# Mutating a minibinder against a bacterial DUF86 domain-containing protein

The target is a DUF86 domain-containing protein from bacteria.

Target sequence: MAVRSLIPPLSDIIEAIERIRAELRDVSIDEFAADWRRRWLVERGVEIVSEASRRLTDELKARHPEIPWQKVAGIGNVLRHDYESIAAPIMWKLAQADLPILERVCREELKAEEKSERRD

Starting binder sequence: SEDESNEEIAEKFIAGLRKLKREFLAYRRENGGEDSEAAKRAFIDTVRKAAVLLFLVFPDDEVDVEEVTREIKEILAV

Predicted complex (target, then binder):
Amino acid sequence: MAVRSLIPPLSDIIEAIERIRAELRDVSIDEFAADWRRRWLVERGVEIVSEASRRLTDELKARHPEIPWQKVAGIGNVLRHDYESIAAPIMWKLAQADLPILERVCREELKAEEKSERRD
Amino acid sequence: SEDESNEEIAEKFIAGLRKLKREFLAYRRENGGEDSEAAKRAFIDTVRKAAVLLFLVFPDDEVDVEEVTREIKEILAV
Repeated sequence: MAVRSLIPPLSDIIEAIERIRAELRDVSIDEFAADWRRRWLVERGVEIVSEASRRLTDELKARHPEIPWQKVAGIGNVLRHDYESIAAPIMWKLAQADLPILERVCREELKAEEKSERRD
Repeated sequence: SEDESNEEIAEKFIAGLRKLKREFLAYRRENGGEDSEAAKRAFIDTVRKAAVLLFLVFPDDEVDVEEVTREIKEILAV
């Protein structure tokens, strides 16, 4: 296996998004904002997504220019627990509108990577 | 119902910042010295980082950047 396998970071992103989306299924923005447990889970999940996205290659990112990869990587640097209640509307929007698109892309790339590694 | 426009989401965020400002100002009225200065630094840092998060998540064409920036500057005037 190459030193820079993409399976671990792609898997980390997918699992984090799956957990976030499961926790927010049928959850309104007001219900999310009132629930510190969901806010913490989403904050941590988005930190994982952000950190793992930095381990993806430039070639992978170039295949998906619709994803703002630099913004995804930057979110992890600005997330702080001391303002997660203030950030709740933003994090809700990110989780409901943006993360499903990223999940789809990562699933496509994971399948291709798993197929390629089996041939090696 | 279940739909929140980007403008409505930004408004909720700004309202949260205004609530935080009111809490800081109440603290400052009852506390002075280093405690008050530390609270001010924490408030300003929190608002700035939250604003960076907003602009990272919302592309320029999804919110009125100039209006939101103006409101944030007003909030930071402490």

All structures here are predicted, and every change in binding is computed from them rather than measured.

## E4P, K21R and K49R

Together, E4P, K21R and K49R seem to enhance predicted affinity over the starting design. In the binder's N-terminal loop, proline lies against target I29 and W92 as the glutamate did, and neighboring binder D3 now reaches W92. On helix 2, R49 inherits the lysine's contacts with target R80 and Y83, including the like charge near R80. Position 21, on helix 1, has no steady contact either way. No single mutation can be credited, and this variant becomes the parent, the design on which the next is built.

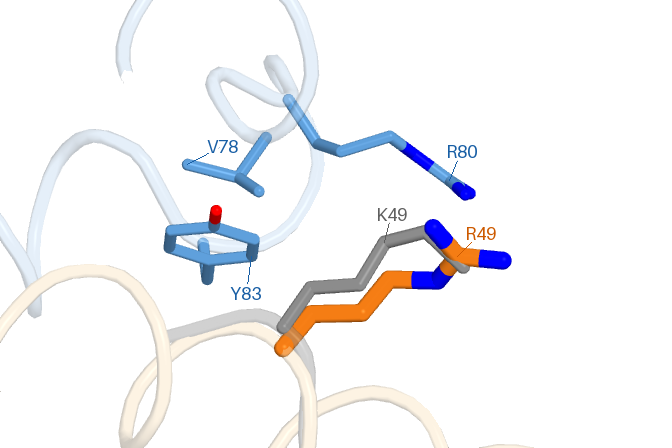
K49R beside target V78, R80 and Y83, with the old side chain gray, the new one orange and target residues blue. Here and below, any dashes link polar atoms that lie close in one sampled model; only those that persist from model to model count as bonds in the text.

## L54F

Should the binder carry L54F, its affinity is predicted to rise. Both side chains at this helix 2 position meet target I90, and the broader ring may cover that hydrophobic residue better. The contacts alone do not explain the gain, since binder L53 and L56 lose touch with target V78. F54 is carried forward.

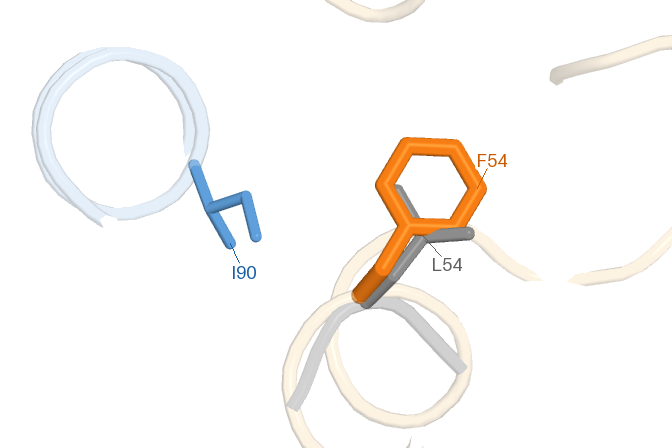
L54F beside target I90.

## L56T and F58Y

In predicted binding, the L56T and F58Y variant is severely impaired. In the parent, L56 on helix 2 rests against target K71 and I75, while F58 in the following loop covers target I90 and K93. The variant cannot be placed reliably, so there are no new contacts to inspect. Both mutations add a hydroxyl to a nonpolar surface, and threonine also shortens the reach, so either could be responsible. The parent stays.

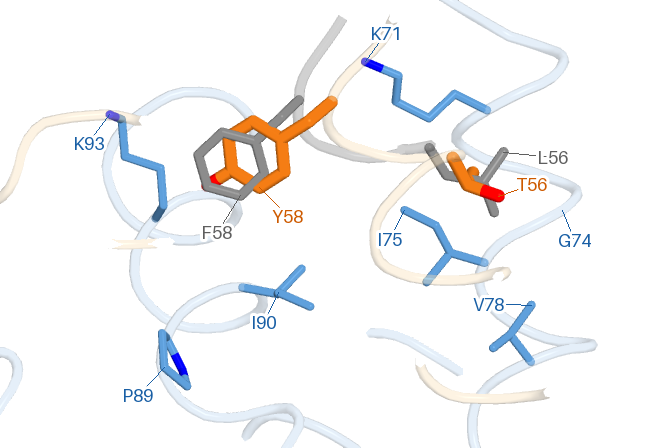
L56T and F58Y with target K71, I75, I90, K93 and nearby residues.

## P4L and K12L

P4L with K12L amounts to a roughly neutral change in computed affinity. L4 keeps target I29, but both it and binder D3 let go of target W92. On helix 1, L12 retains the lysine's contacts with target I29 and P89 while giving up the salt bridge to D30. Meanwhile, binder F13 gains target P89, and binder L53 and L56 regain target V78. Gains and losses may cancel, and neither mutation is adopted here.

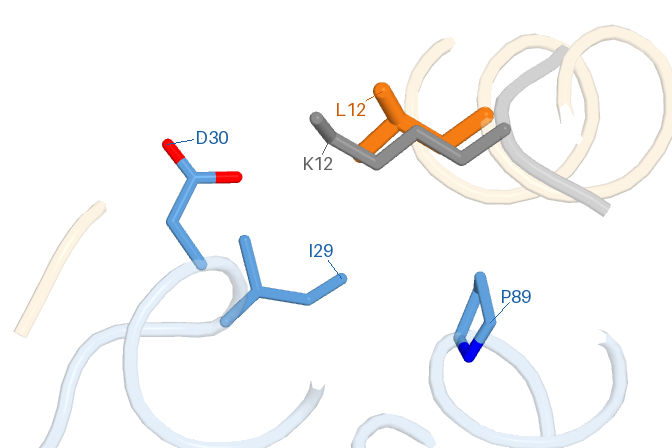
K12L with target I29, D30 and P89.

## V52Y and F58D

V52Y and F58D appear to diminish modelled affinity sharply. The parent's V52, on helix 2, touches target V78, and its F58 lies on target I90 and K93. No dependable complex emerges for the variant. Aspartate might in principle pair with K93, but it cannot replace a ring against I90, and tyrosine may be too bulky at position 52. Both are dropped.

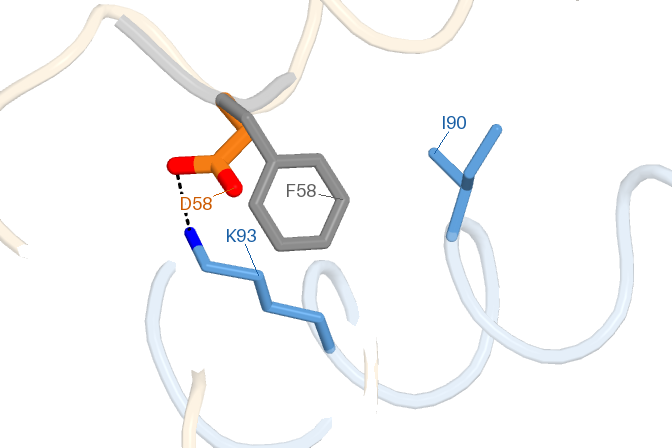
F58D beside target I90 and K93.

## L20H

With L20H, the binder's affinity is expected to rise. This helix 1 position touches target I86 before and after, and no other contact changes, so the cause is not evident. Histidine may offer I86 a flat face while tolerating partial exposure to water better than leucine. H20 joins the parent.

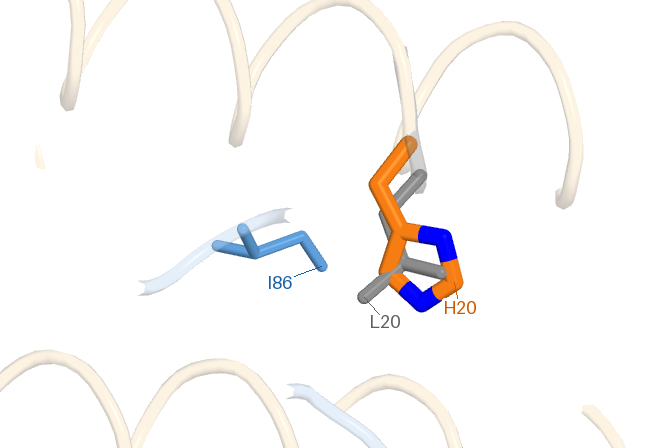
L20H beside target I86.

## R49D and L53Y

Binding-wise, the R49D and L53Y variant is predicted to be badly impaired. The new helix 2 contacts look attractive: D49 turns a like-charge approach to target R80 into a salt bridge and still touches Y83. Y53 keeps the leucine's target partners V78, L79 and I90 and adds I75, A87 and M91.

However, binder V57 trades its backbone hydrogen bond to target K93 for simple packing. One reading is that tyrosine overfills a hydrophobic site and shifts the helix, though the aspartate could also contribute. Touching more residues need not mean fitting better, and the parent is retained.

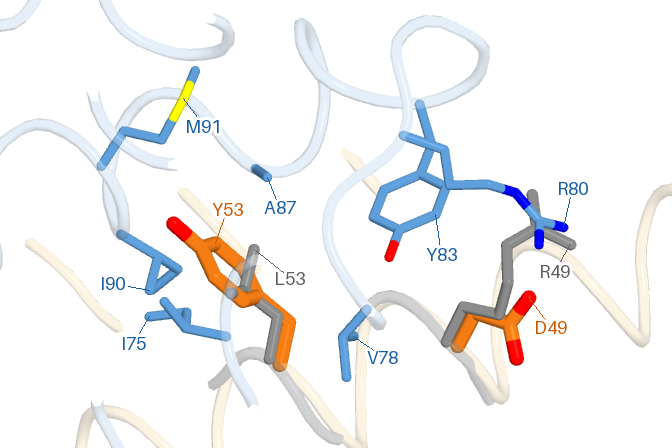
L53Y and R49D with target I75, V78, R80, Y83, A87, I90 and M91.

## R49Y and L53E

The prediction for R49Y with L53E is a large setback. The parent holds R49 against target R80 and Y83, and L53 among target V78, L79 and I90, whereas the variant's placement is uncertain. Burying a carboxylate among those hydrophobic residues is a likely cost, although the tyrosine's effect cannot be separated out. Neither is kept.

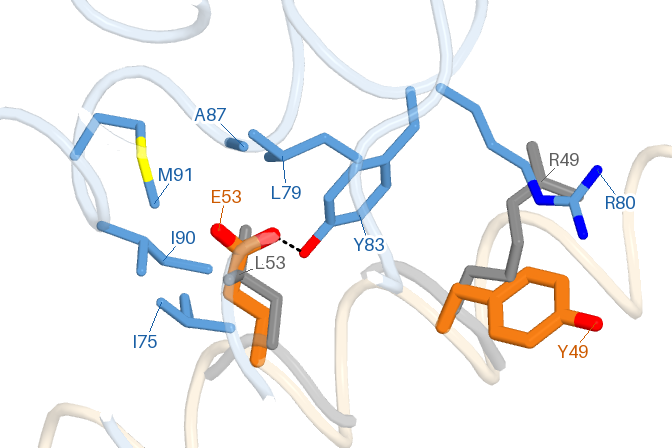
L53E and R49Y with target L79, R80, Y83, I90 and nearby residues.

## F13V, F58I and E62R

F13V, F58I and E62R together seem to weaken predicted binding greatly. In the parent, F13 on helix 1 spans target I86, P89 and I90, F58 meets target I90 and K93, and loop residue E62 forms a salt bridge with that lysine. The variant has no trustworthy binding geometry. It shrinks two aromatic side chains and reverses a complementary charge, any of which could hurt, so the parent stands.

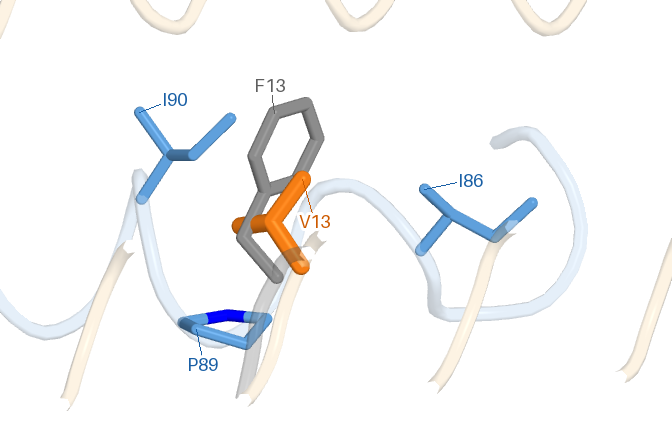
F13V with target I86, P89 and I90.

## F54E

Should the binder carry F54E, its computed affinity falls steeply. Glutamate still reaches target I90, but it puts a charge where the ring offered a nonpolar face. Since this is the only mutation, the loss belongs to position 54, probably because the carboxylate sheds water without gaining a polar partner. F54 stays.

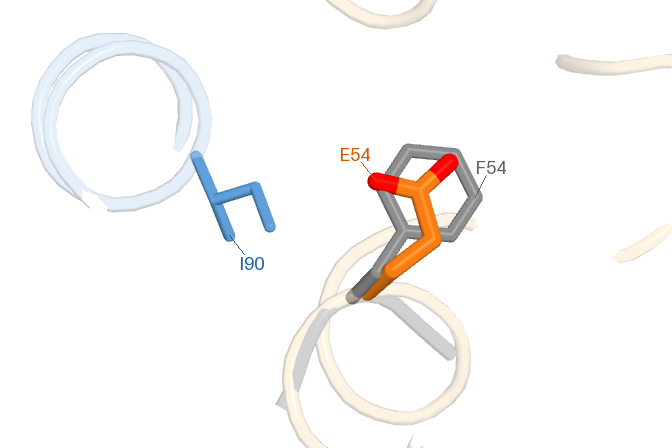
F54E beside target I90.

## L17V and F54E

In modelled binding, the L17V and F54E variant is heavily impaired. The parent's L17, on helix 1, leans on target I86 and its F54 on target I90, but the variant cannot be positioned with confidence. F54E alone is enough for a large loss, so this says little about valine at 17. Both are discarded.

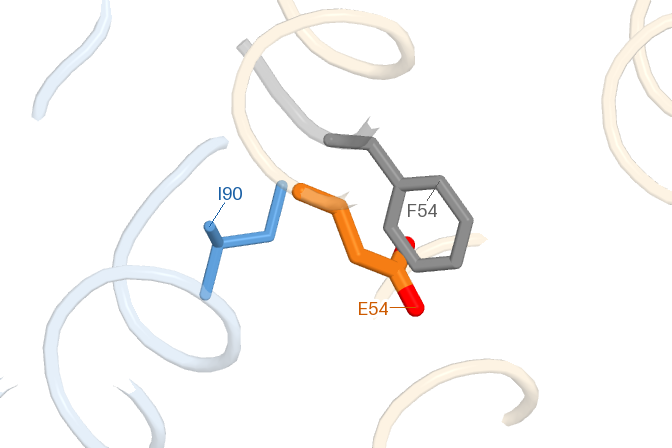
F54E with target I90.

## D3N and N6F

D3N with N6F comes out as a predicted improvement. Loop position 3 only grazes target W92 with either side chain. On helix 1, N6 merely brushed target K93, whereas F6 lies against both K93 and A97. Binder V57 also gains packing with K93, although binder E62 now approaches the like charge of target D98. The ring is the more plausible contributor, since a lysine's methylenes and an alanine offer nonpolar surface, but it is not tested alone. Both mutations enter the parent.

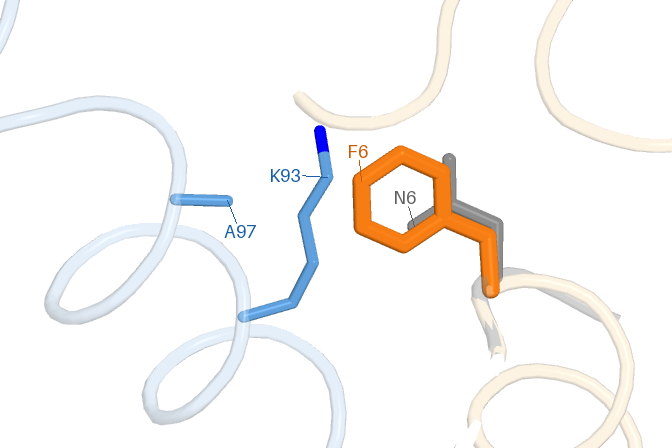
N6F with target K93 and A97.

## F13A and E62Q

F13A and E62Q appear to cut computed affinity drastically. A13 still touches target P89 and I90 but falls short of I86. Q62 escapes the like charge of target D98, yet its salt bridge to K93 becomes a hydrogen bond. Farther off, binder R49 loses its packing with target R80, and binder A50 loses target Y83, suggesting that the binder sits differently. The parent is unchanged.

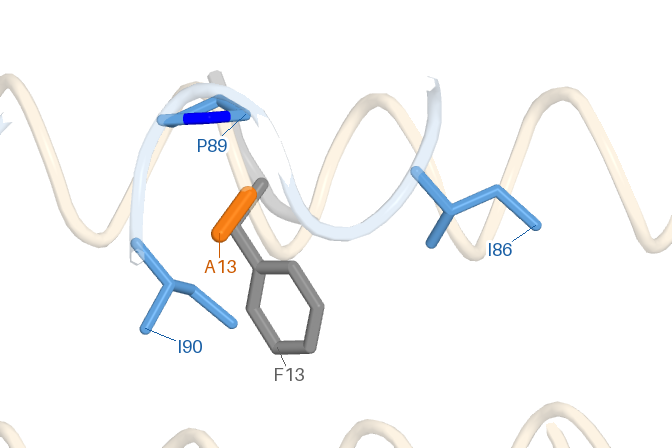
F13A with target I86, P89 and I90.

## L56E

With L56E, affinity is expected to fall a long way. Leucine lies across target K71, I75 and V78, whereas glutamate only skims K71 and I75 and forms no salt bridge with the lysine. Binder L53 gains target I75, but binder L17 and R49 part from target I86 and R80, respectively. Despite its positive charge, this patch seems to favor a hydrophobic partner, and L56 is retained.

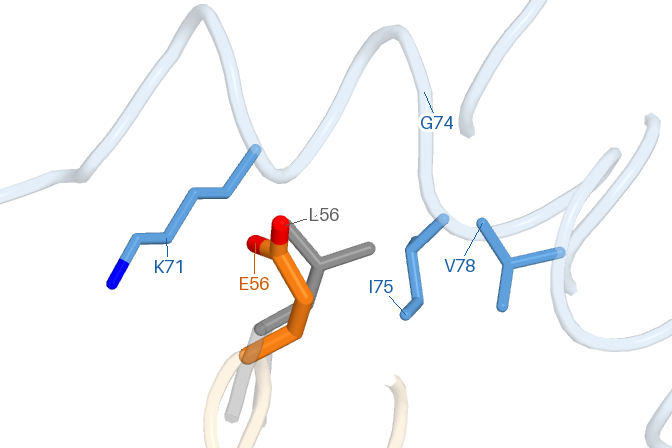
L56E with target K71, G74, I75 and V78.

## K12L and T69R

Binding-wise, the K12L and T69R variant is predicted to be improved. L12 again keeps target I29 and P89 while forfeiting the D30 salt bridge. Position 69, on helix 3, makes no steady target contact before or after, and binder R49 gains a backbone hydrogen bond to target Y83. K12L was about neutral alongside P4L, so the difference could reflect R69, the retained proline or the changed parent. Both mutations are carried forward.

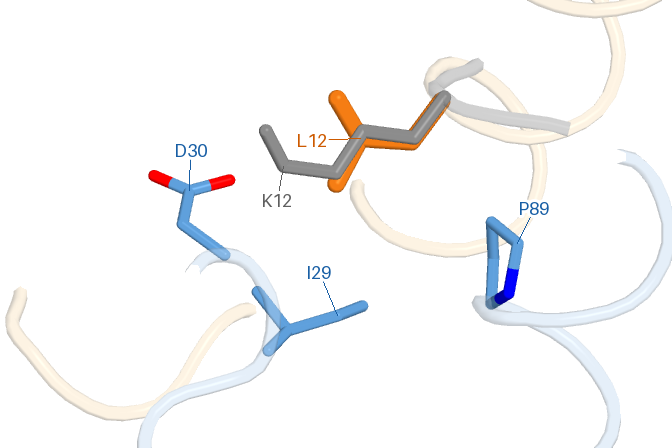
K12L beside target I29, D30 and P89.

## F6D, I9M and A50Y

The computed verdict on F6D, I9M and A50Y is a setback. D6 forms a salt bridge with target K93 but loses A97. On helix 1, M9 keeps the isoleucine's contacts with target I29, P89 and K93 but loses W92. On helix 2, Y50 exchanges the alanine's contact with target Y83 for I86, A87 and a hydrogen bond to D82.

Elsewhere, binder V52 gains target V78, but binder L12 loses target I29, binder F13 loses target P89, and the R49 backbone hydrogen bond disappears. Binder E23 also nears the like charge of target E84. The new interactions apparently fail to repay the disruption, and none of these mutations is kept.

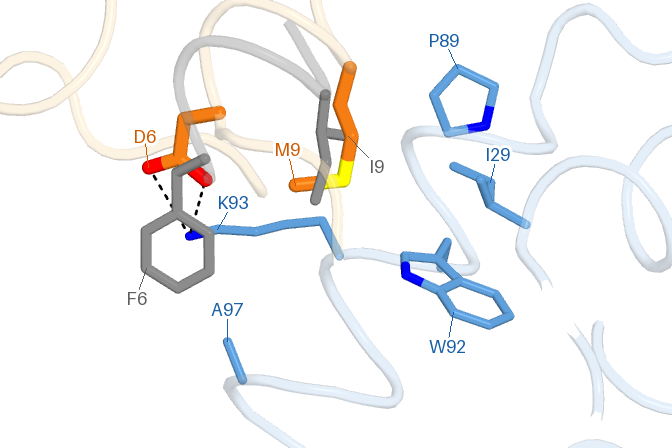
I9M and F6D with target I29, P89, W92, K93 and A97.

## L53E and V57I

L53E and V57I seem to diminish predicted affinity severely. E53 stays against target V78 and L79 but loses I90. Farther along helix 2, I57 keeps target I90 and K93, including the backbone hydrogen bond, while swapping L94 for I75. Target Y83 loses its hydrogen bond with binder R49 and its contact with binder A50. Both variants containing L53E fare very poorly, which points to the buried charge without isolating it. The parent stays.

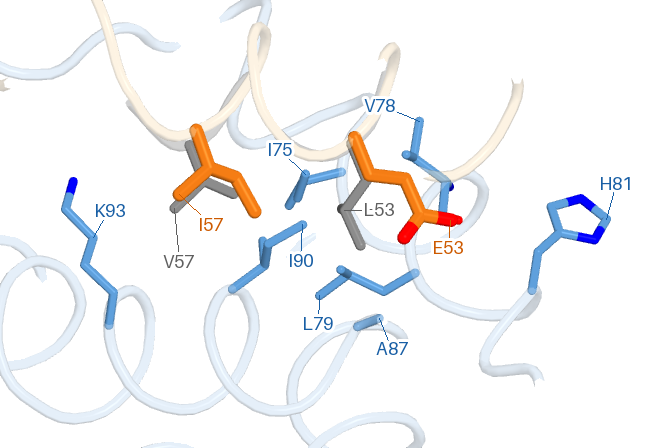
V57I and L53E with target I75, V78, L79, I90, K93 and nearby residues.

## The final design

The best design carries D3N, E4P, N6F, K12L, L20H, K21R, K49R, L54F and T69R. Its interface is modelled with confidence, and it is predicted to bind far better than the starting design.

Final binder sequence: SENPSFEEIAELFIAGLRKHRREFLAYRRENGGEDSEAAKRAFIDTVRRAAVLFFLVFPDDEVDVEEVRREIKEILAV

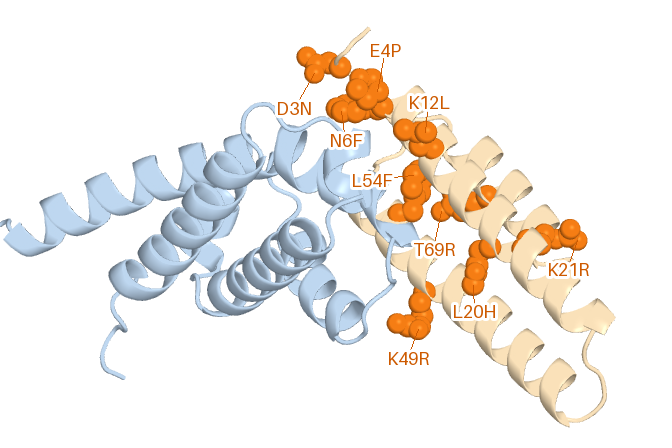
The final complex, with the target pale blue, the binder pale orange and side chains that differ from the start as orange spheres.

## What this target wants from a binder

The predictions favor a closely fitted hydrophobic surface around target I90, supplied by binder F13, L53, F54, V57 and F58, with L56 extending it over target K71, I75 and V78. Single mutations give the clearest preferences: phenylalanine over leucine or glutamate at 54, leucine over glutamate at 56, and histidine over leucine at 20, which joins L17 against target I86. Combined mutations suggest keeping phenylalanine at 13 and 58, leucine at 53 and a small residue at 50.

Around this core, the favored design uses nonpolar P4, F6, I9 and L12 to cover target I29, P89, W92, K93 and A97. Its polar links are backbone hydrogen bonds from binder R49 to target Y83 and from binder V57 to target K93, plus the salt bridge between binder E62 and K93.

The predictions disfavor variants that put acidic residues at binder positions 53, 54, 56 or 58, shrink the core aromatics, or introduce tyrosine along the contact face of helix 2. A new salt bridge does not appear to compensate when the surrounding fit is disturbed.